Minibinder substitutions against the thioesterase YigI

The surface that the binder covered on YigI, a medium/long-chain acyl-CoA thioesterase from Actinomycetes, combined a loop near the N-terminus, the strand following it and a nearby helix. The starting 83-residue minibinder met it with helices 1 and 3. All structures and changes in binding described here were computed, not measured.

Target sequence: MLEAQPFSRLLGTSISRIDESGVQLSLDIRDELRQQSGLIHGGVLSYLADNAITYACGLGLGADIVTSGYTIEYVSPARDGVRLLADASLVSAGRTKALGRCEISVEDHDGNTKLVAVAQGTSMVRHRGA

Starting binder sequence: SEEREENRKIYRQVLELLRELQQIARAKRFDEAAFREKMAELRELLKRHPEFRDMAFDLLRNMLEQVPDDSVAAEVIRELLAD

Folding the sequences together gives this model.
Amino acid sequence: MLEAQPFSRLLGTSISRIDESGVQLSLDIRDELRQQSGLIHGGVLSYLADNAITYACGLGLGADIVTSGYTIEYVSPARDGVRLLADASLVSAGRTKALGRCEISVEDHDGNTKLVAVAQGTSMVRHRGA
Amino acid sequence: SEEREENRKIYRQVLELLRELQQIARAKRFDEAAFREKMAELRELLKRHPEFRDMAFDLLRNMLEQVPDDSVAAEVIRELLAD
């Protein structure tokens, strides 16, 4: 069943912080998230960024939104650590569209973080009779 | 508009309740009374604003995966999901 695969329930993401124009998601690192090289799979980072940006855009648009598109850049290897942290912020919101930005870091046992990816994306209000 | 502003306010309220529930569930000592109180707040909010139900349920199902299966937290989450 495709729906049972790599999504928020399968990955174990959680909301760790909400502020005025942003959200932070966290994801505990497990071996299942790694490629054969030991690096965390880029798809995990992409999903986390998409999810975090969507929640941040919802701060401006509300719940009934869909991702319009996003880009991600993998700026450093994601290997060692205990958690991934996705810090997303609402950059701009109109009546039907919002732009969000996200930085993903790997956190170690001591709470030190290293930036591993940056992303930007847009969400749009669904036409549901709002 | 007033409707859009209200929608954003409710969105934030749902996220805050879910974040608080996650914090209580992850705490070193589980505070059952606080957890039940926040779940009751969420239940009432979703009754008034059913358009947020899917979002909240996805987050609750995610939280359910992260707590012990036989915990009080899991039981309380399942009760709301069964609505």
């Amino acid at each position: 069943m495709l729906e049972a695969q790599p999504f928020s329930r399968l990955l174990g993401t959680s909301i760790s912080r909400i502020d005025e124009s942003g959200v932070q998601l966290s994801l505990d690192i497990r071996d299942e998230l790694r490629q054969q090289s030991g690096l965390i799979h880029g798809g995990v980072l992409s999903y986390l960024a998409d999810n975090a940006i969507t929640y941040a855009c919802g701060l401006g648009l509300g719940a009934d939104i869909v991702t319009s598109g996003y880009t991600i850049e993998y700026v450093s290897p994601a290997r060692d650590g205990v958690r991934l942290l996705a810090d997303a912020s609402l950059v701009s919101a109109g009546r039907t569209k919002a732009l969000g930005r996200c930085e993903i870091s790997v956190e170690d046992h001591d709470g030190n973080t290293k930036l591993v990816a940056v992303a930007q994306g847009t969400s749009m209000v669904r036409h549901r009779g709002a | 508009s007033e409707e859009r502003e209200e929608n954003r306010k409710i969105y934030r309220q749902v996220l805050e309740l879910l974040r608080e529930l996650q914090q209580i569930a992850r705490a070193k000592r589980f505070d059952e009374a606080a957890f039940r109180e926040k779940m009751a707040e969420l239940r009432e909010l979703l009754k008034r604003h059913p358009e947020f139900r899917d979002m909240a349920f996805d987050l609750l199902r995610n939280m359910l995966e992260q707590v012990p299966d036989d915990s009080v937290a899991a039981e309380v989450i399942r009760e709301l999901l069964a609505d």

Each step was compared with the parent sequence, the best design up to that point.

The first step, N7Q, L15V, L59Q and E65L, underperformed in silico. Binder L15 and L59 had both rested on target Y55. V15 still did, but Q59 hydrogen-bonded to it instead and lost target I15. The pose shifted, and binder Y11 left Y55. A polar amide may have suited this hydrophobic patch poorly, though the other substitutions could also have contributed.

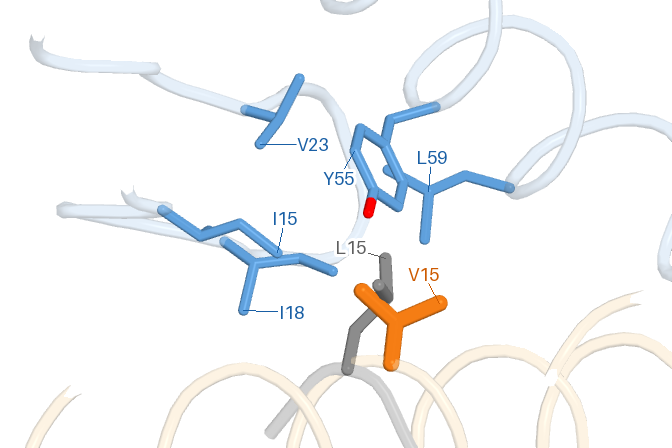
L15V beside target I15, I18, V23, Y55 and L59, with the old side chain gray, the new one orange and target residues blue. Only one of the repeated predictions is pictured each time, with dashes for its possible hydrogen bonds; some don't hold up in repeat predictions, and the text doesn't count them.

Q23S with R61D was predicted to be neutral. Binder position 23 had no lasting contact in either form. Binder R61 had only grazed target R9, whereas D61 formed a salt bridge with it. The charge pairing brought no net gain, perhaps because exposed salt bridges compete with water.

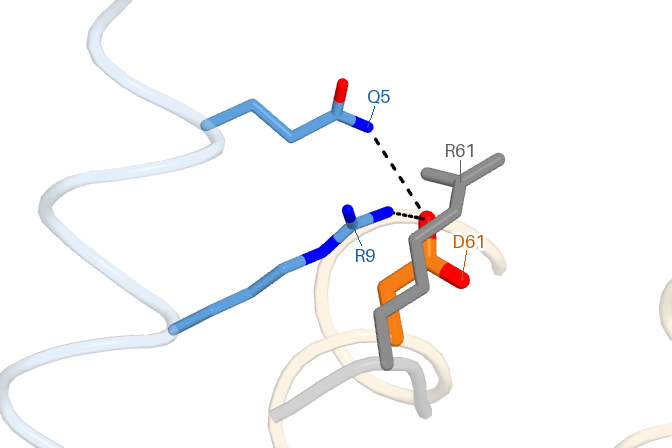
R61D with target Q5 and R9.

R8Y and N62Y came out far behind in the prediction. Binder position 8 moved from target G60 to L59. Y62 kept the asparagine's hydrogen bond to the target T13 backbone and added G12, but binder R12 lost its bond to the target E20 backbone. The rings may have been awkward to accommodate, although the contacts hardly explained so large a drop.

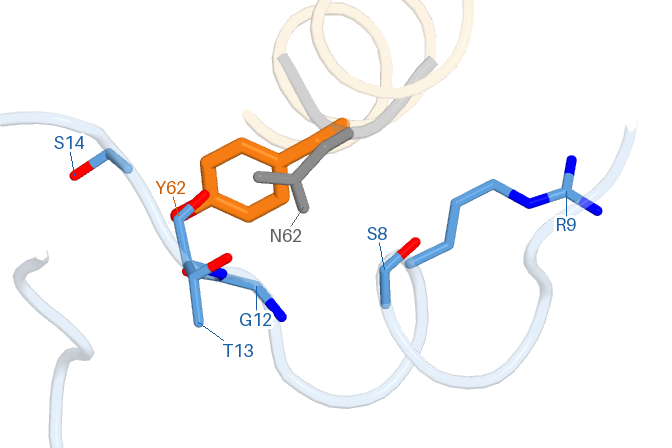
N62Y with target S8, R9, G12, T13 and S14.

R19A and Q22N outperformed the parent sequence in silico. Binder R19 had lain along the target strand from I15 to I18, while A19 touched only R17. N22 preserved the glutamine's hydrogen bond to the target I15 backbone. Binder Q23 now bonded to the target S16 backbone, and binder M55 reached target Y55. Shorter side chains may have let the helix settle against the strand. Both substitutions were carried forward.

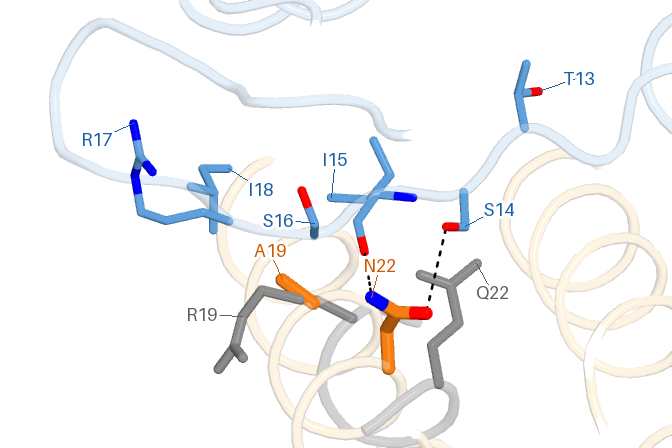
R19A and Q22N with target residues T13 through I18.

Next, L59I, N62E, E65V and Q66N were predicted to stabilize the complex. Binder N62 had hydrogen-bonded to target S8 and T13. E62 bonded to the backbone of target L11, G12 and T13 and to the T13 and Y47 side chains, as suits a carboxylate facing backbone NH groups and hydroxyls. Binder V65 rested on target L10 and G12, where E65 had only brushed R9. Binder I59 retained target I15 and Y55, and N66 retained the bond to the target G12 backbone. The credit could not be divided, and all four entered the parent sequence.

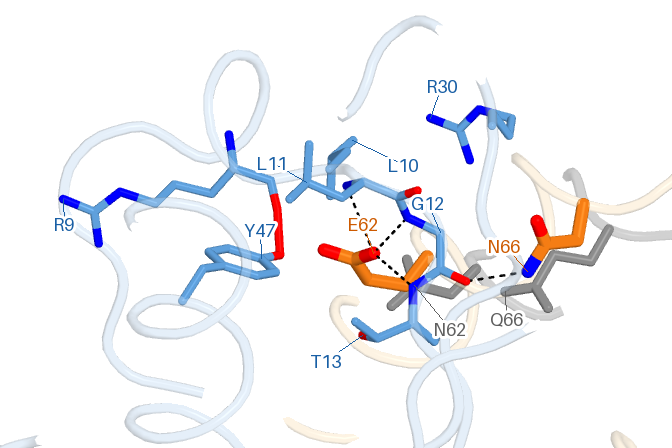
N62E and Q66N with target R9 through T13, R30 and Y47.

R4D, Y11T, F52M and V65M were inferior by the score. Binder Y11 had spanned target Y55, G58, L59, G62 and A63. The smaller T11 gained a hydrogen bond to the A63 backbone but lost Y55 and L59, a plausible cost. Binder D4 lost touch with target R95 despite its complementary charge, while both methionines kept their predecessors' contacts.

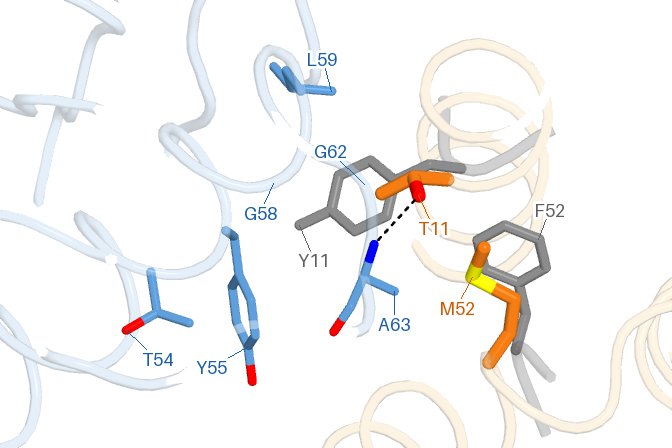
Y11T and F52M with target T54, Y55, G58, L59, G62 and A63.

R8L, D54L, I59V and E62N came out level with the parent sequence. Binder N62 gave up the glutamate's hydrogen bonds and simply lay against target G12. Binder V59 still met target I15 and Y55, L8 added target L61, and L54 made no lasting contact. New bonds from binder R4 to the target G60 and G94 backbones may have compensated, or the glutamate mattered less than its contacts suggested.

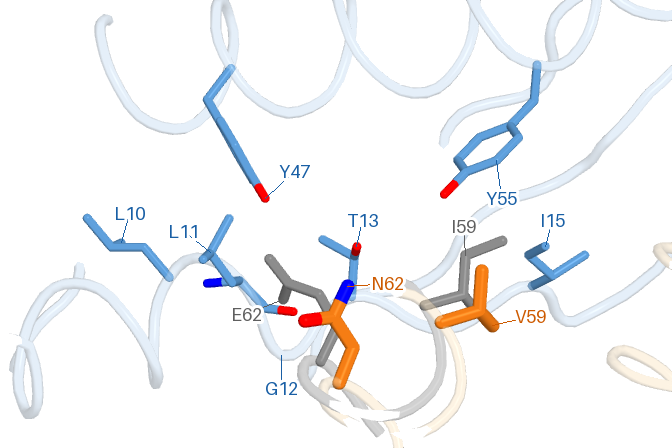
E62N and I59V with target L10 through T13, I15, Y47 and Y55.

The combination R4E, N7G, R26E and M55N was predicted to be strongly deleterious. Binder E26 forfeited the arginine's salt bridge with target D28. Binder M55 had covered target Y55 and A63, but N55 only skimmed A63, and binder E4 scarcely reached target R95. Glycine at binder position 7, which had no lasting target contact, may also have loosened helix 1.

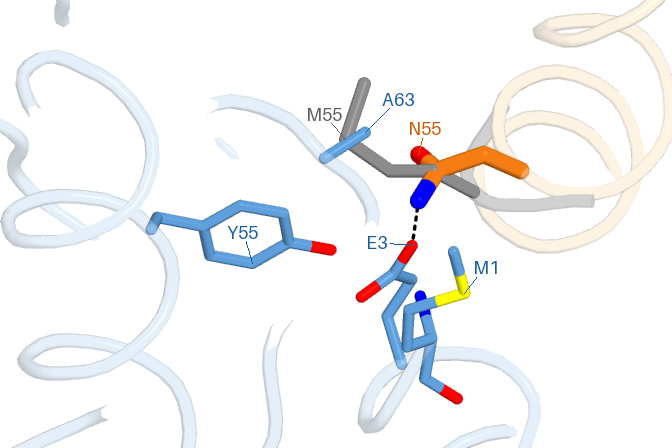
M55N with target M1, E3, Y55 and A63.

R4Q, L15M, D58S and E62K came out behind in the prediction. Binder K62 hydrogen-bonded to target Y47 and N51 but not to the loop backbone, which fits lysine's inability to accept bonds from NH groups. Apparent gains, with binder M15 reaching target Y55 and Q4 bonding to the target R95 backbone, did not rescue the design. Binder position 58 remained without a lasting contact.

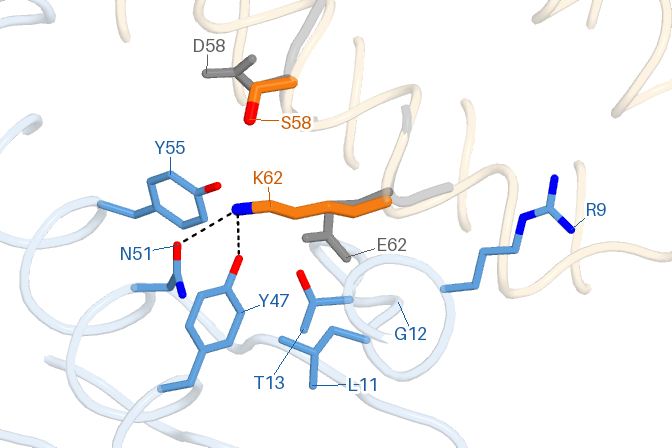
E62K and D58S with target R9, L11, G12, T13, Y47, N51 and Y55.

K9E and L18A left the prediction essentially unchanged. Neither original binder residue had held a lasting target contact, and A18 merely grazed target I15. That peripheral role probably explained the tolerance.

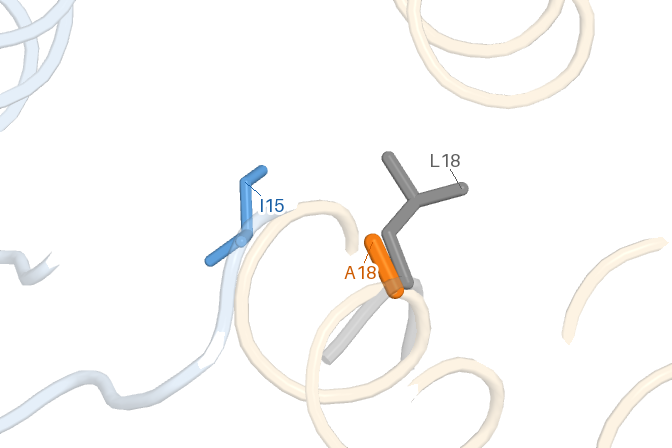
L18A with target I15.

R8F, R12F, E16Y and E62V underperformed by a wide margin in silico. Binder F12 lay against target I18, D19 and E20 but could not replace the arginine's hydrogen bonds to the D19 and E20 backbone. Binder V62 likewise touched the target loop without bonding to it. Binder F8 spread over target G60 to G62, and Y16 stayed on target I18. Covering polar backbone with nonpolar groups was a likely penalty.

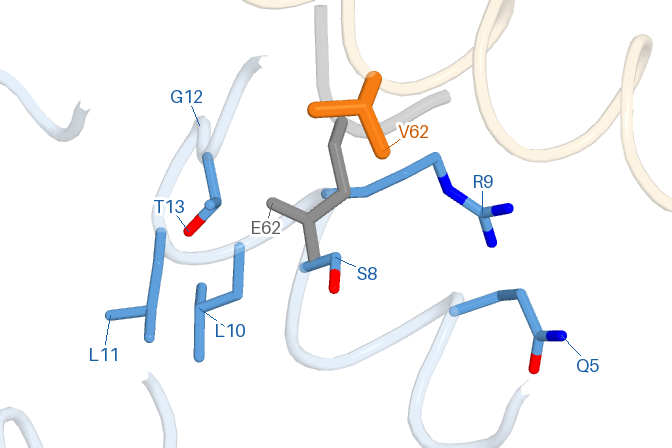
E62V with target Q5 and S8 through T13.

L15Y and V65G were predicted to destabilize the complex greatly. Binder L15 had sat on target I15 and I18. The larger Y15 reached I18, D19, V23 and L59 in a shifted pose, and binder R12 lost its backbone hydrogen bonds. Binder G65 gave up target L10 and G12. Crowding by the ring and a more flexible helix 3 were both possible causes.

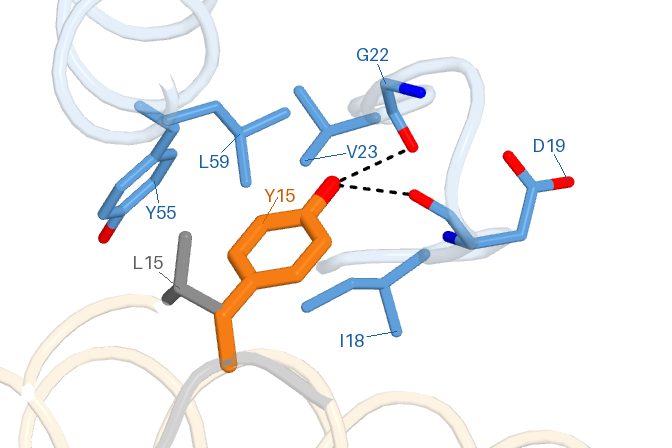
L15Y with target I18, D19, G22, V23, Y55 and L59, with the old binder laid onto the new pose.

R12N, L15N, D54E and D58Y were far inferior by the score. No reliable binding arrangement emerged, so the new contacts could not be read. Binder positions 54 and 58 had lacked lasting contacts, which cast more suspicion on shortening R12 and making L15 polar.

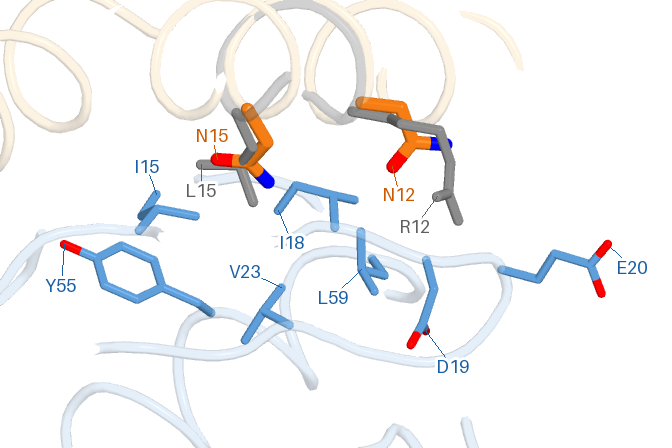
L15N and R12N with target I15, I18, D19, E20, V23, Y55 and L59, with the variant laid onto the earlier design's pose.

Y11V, L15Y, M55L and E62D also fell far behind in the prediction. Binder V11 and L55 both lost target Y55, although Y15 now contacted it. Binder D62 kept the glutamate's charge but only touched target T13, suggesting that it was too short to make the same hydrogen bonds.

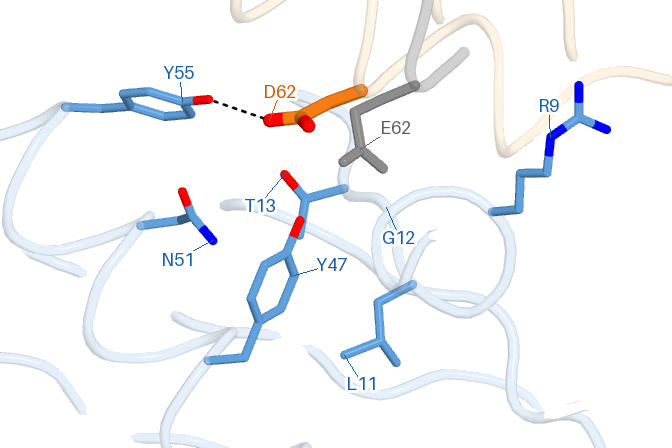
E62D with target R9, L11, G12, T13, Y47, N51 and Y55.

R12P with I59V was predicted to be deleterious. Binder P12 touched target L59 instead of bonding to the D19 and E20 backbone, and proline tends to distort helices. Binder V59 retained target I15 and Y55 and had appeared earlier in a neutral step, making the proline the likelier cause.

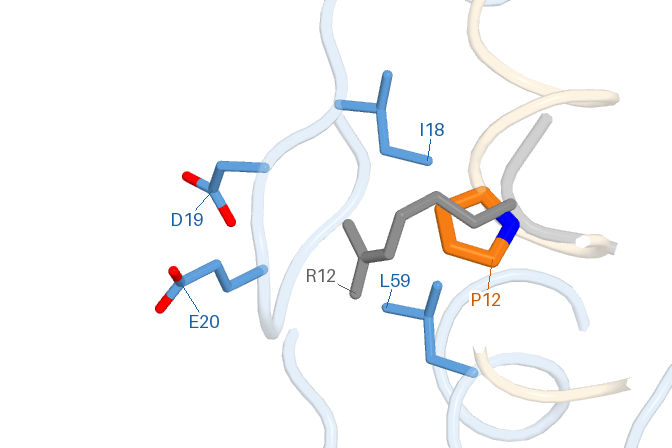
R12P with target I18, D19, E20 and L59.

L15M, R26W, F52V and E62K underperformed in silico. Binder K62 again missed the loop backbone, this time bonding to target N51 and Y55. Binder W26 lost the salt bridge with target D28, and V52 only grazed target A63. Binder M15 again added target Y55, apparently too little to offset these losses.

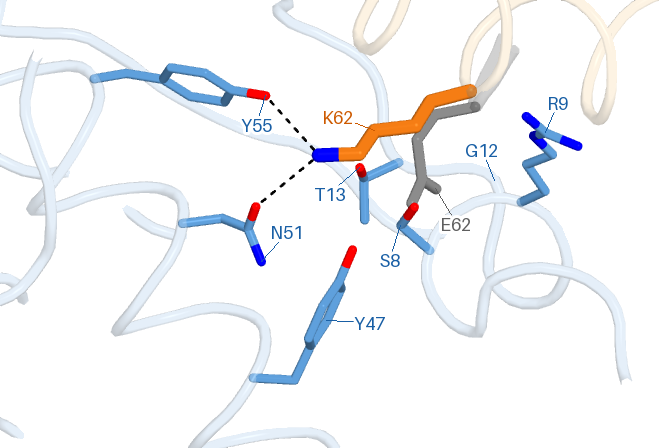
E62K with target S8, R9, G12, T13, Y47, N51 and Y55.

The best design overall came from the fifth step and carried R19A, Q22N, L59I, N62E, E65V and Q66N. It was far superior to the start by the score, and its interface was modelled with confidence.

Final binder sequence: SEEREENRKIYRQVLELLAELNQIARAKRFDEAAFREKMAELRELLKRHPEFRDMAFDILREMLVNVPDDSVAAEVIRELLAD

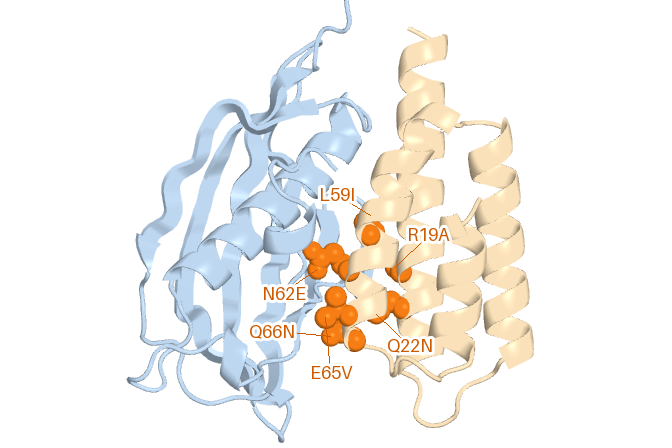
The whole final complex, with the target pale blue, the binder pale orange and side chains that differ from the start as orange spheres.

The predictions favored hydrophobic cover over target I15, I18, Y55 and A63, supplied by binder Y11, L15, F52, M55 and I59, with valine apparently tolerated at 59. Around that patch they favored polar groups able to reach target backbone: binder R12 for target D19 and E20, N22 for I15, N66 for G12, and E62 for the L11 to T13 loop, although one design with N62 held level. Compact binder A19 and V65 completed the fit, and R26 paired with target D28.

Because substitutions came in groups, these preferences remained inferences. Designs fared worse in the predictions when they shrank binder Y11, replaced R12 or L15, put polar amides at 55 or 59, or placed lysine, aspartate, valine or tyrosine at 62. The same held for glycine or proline within the binding helices.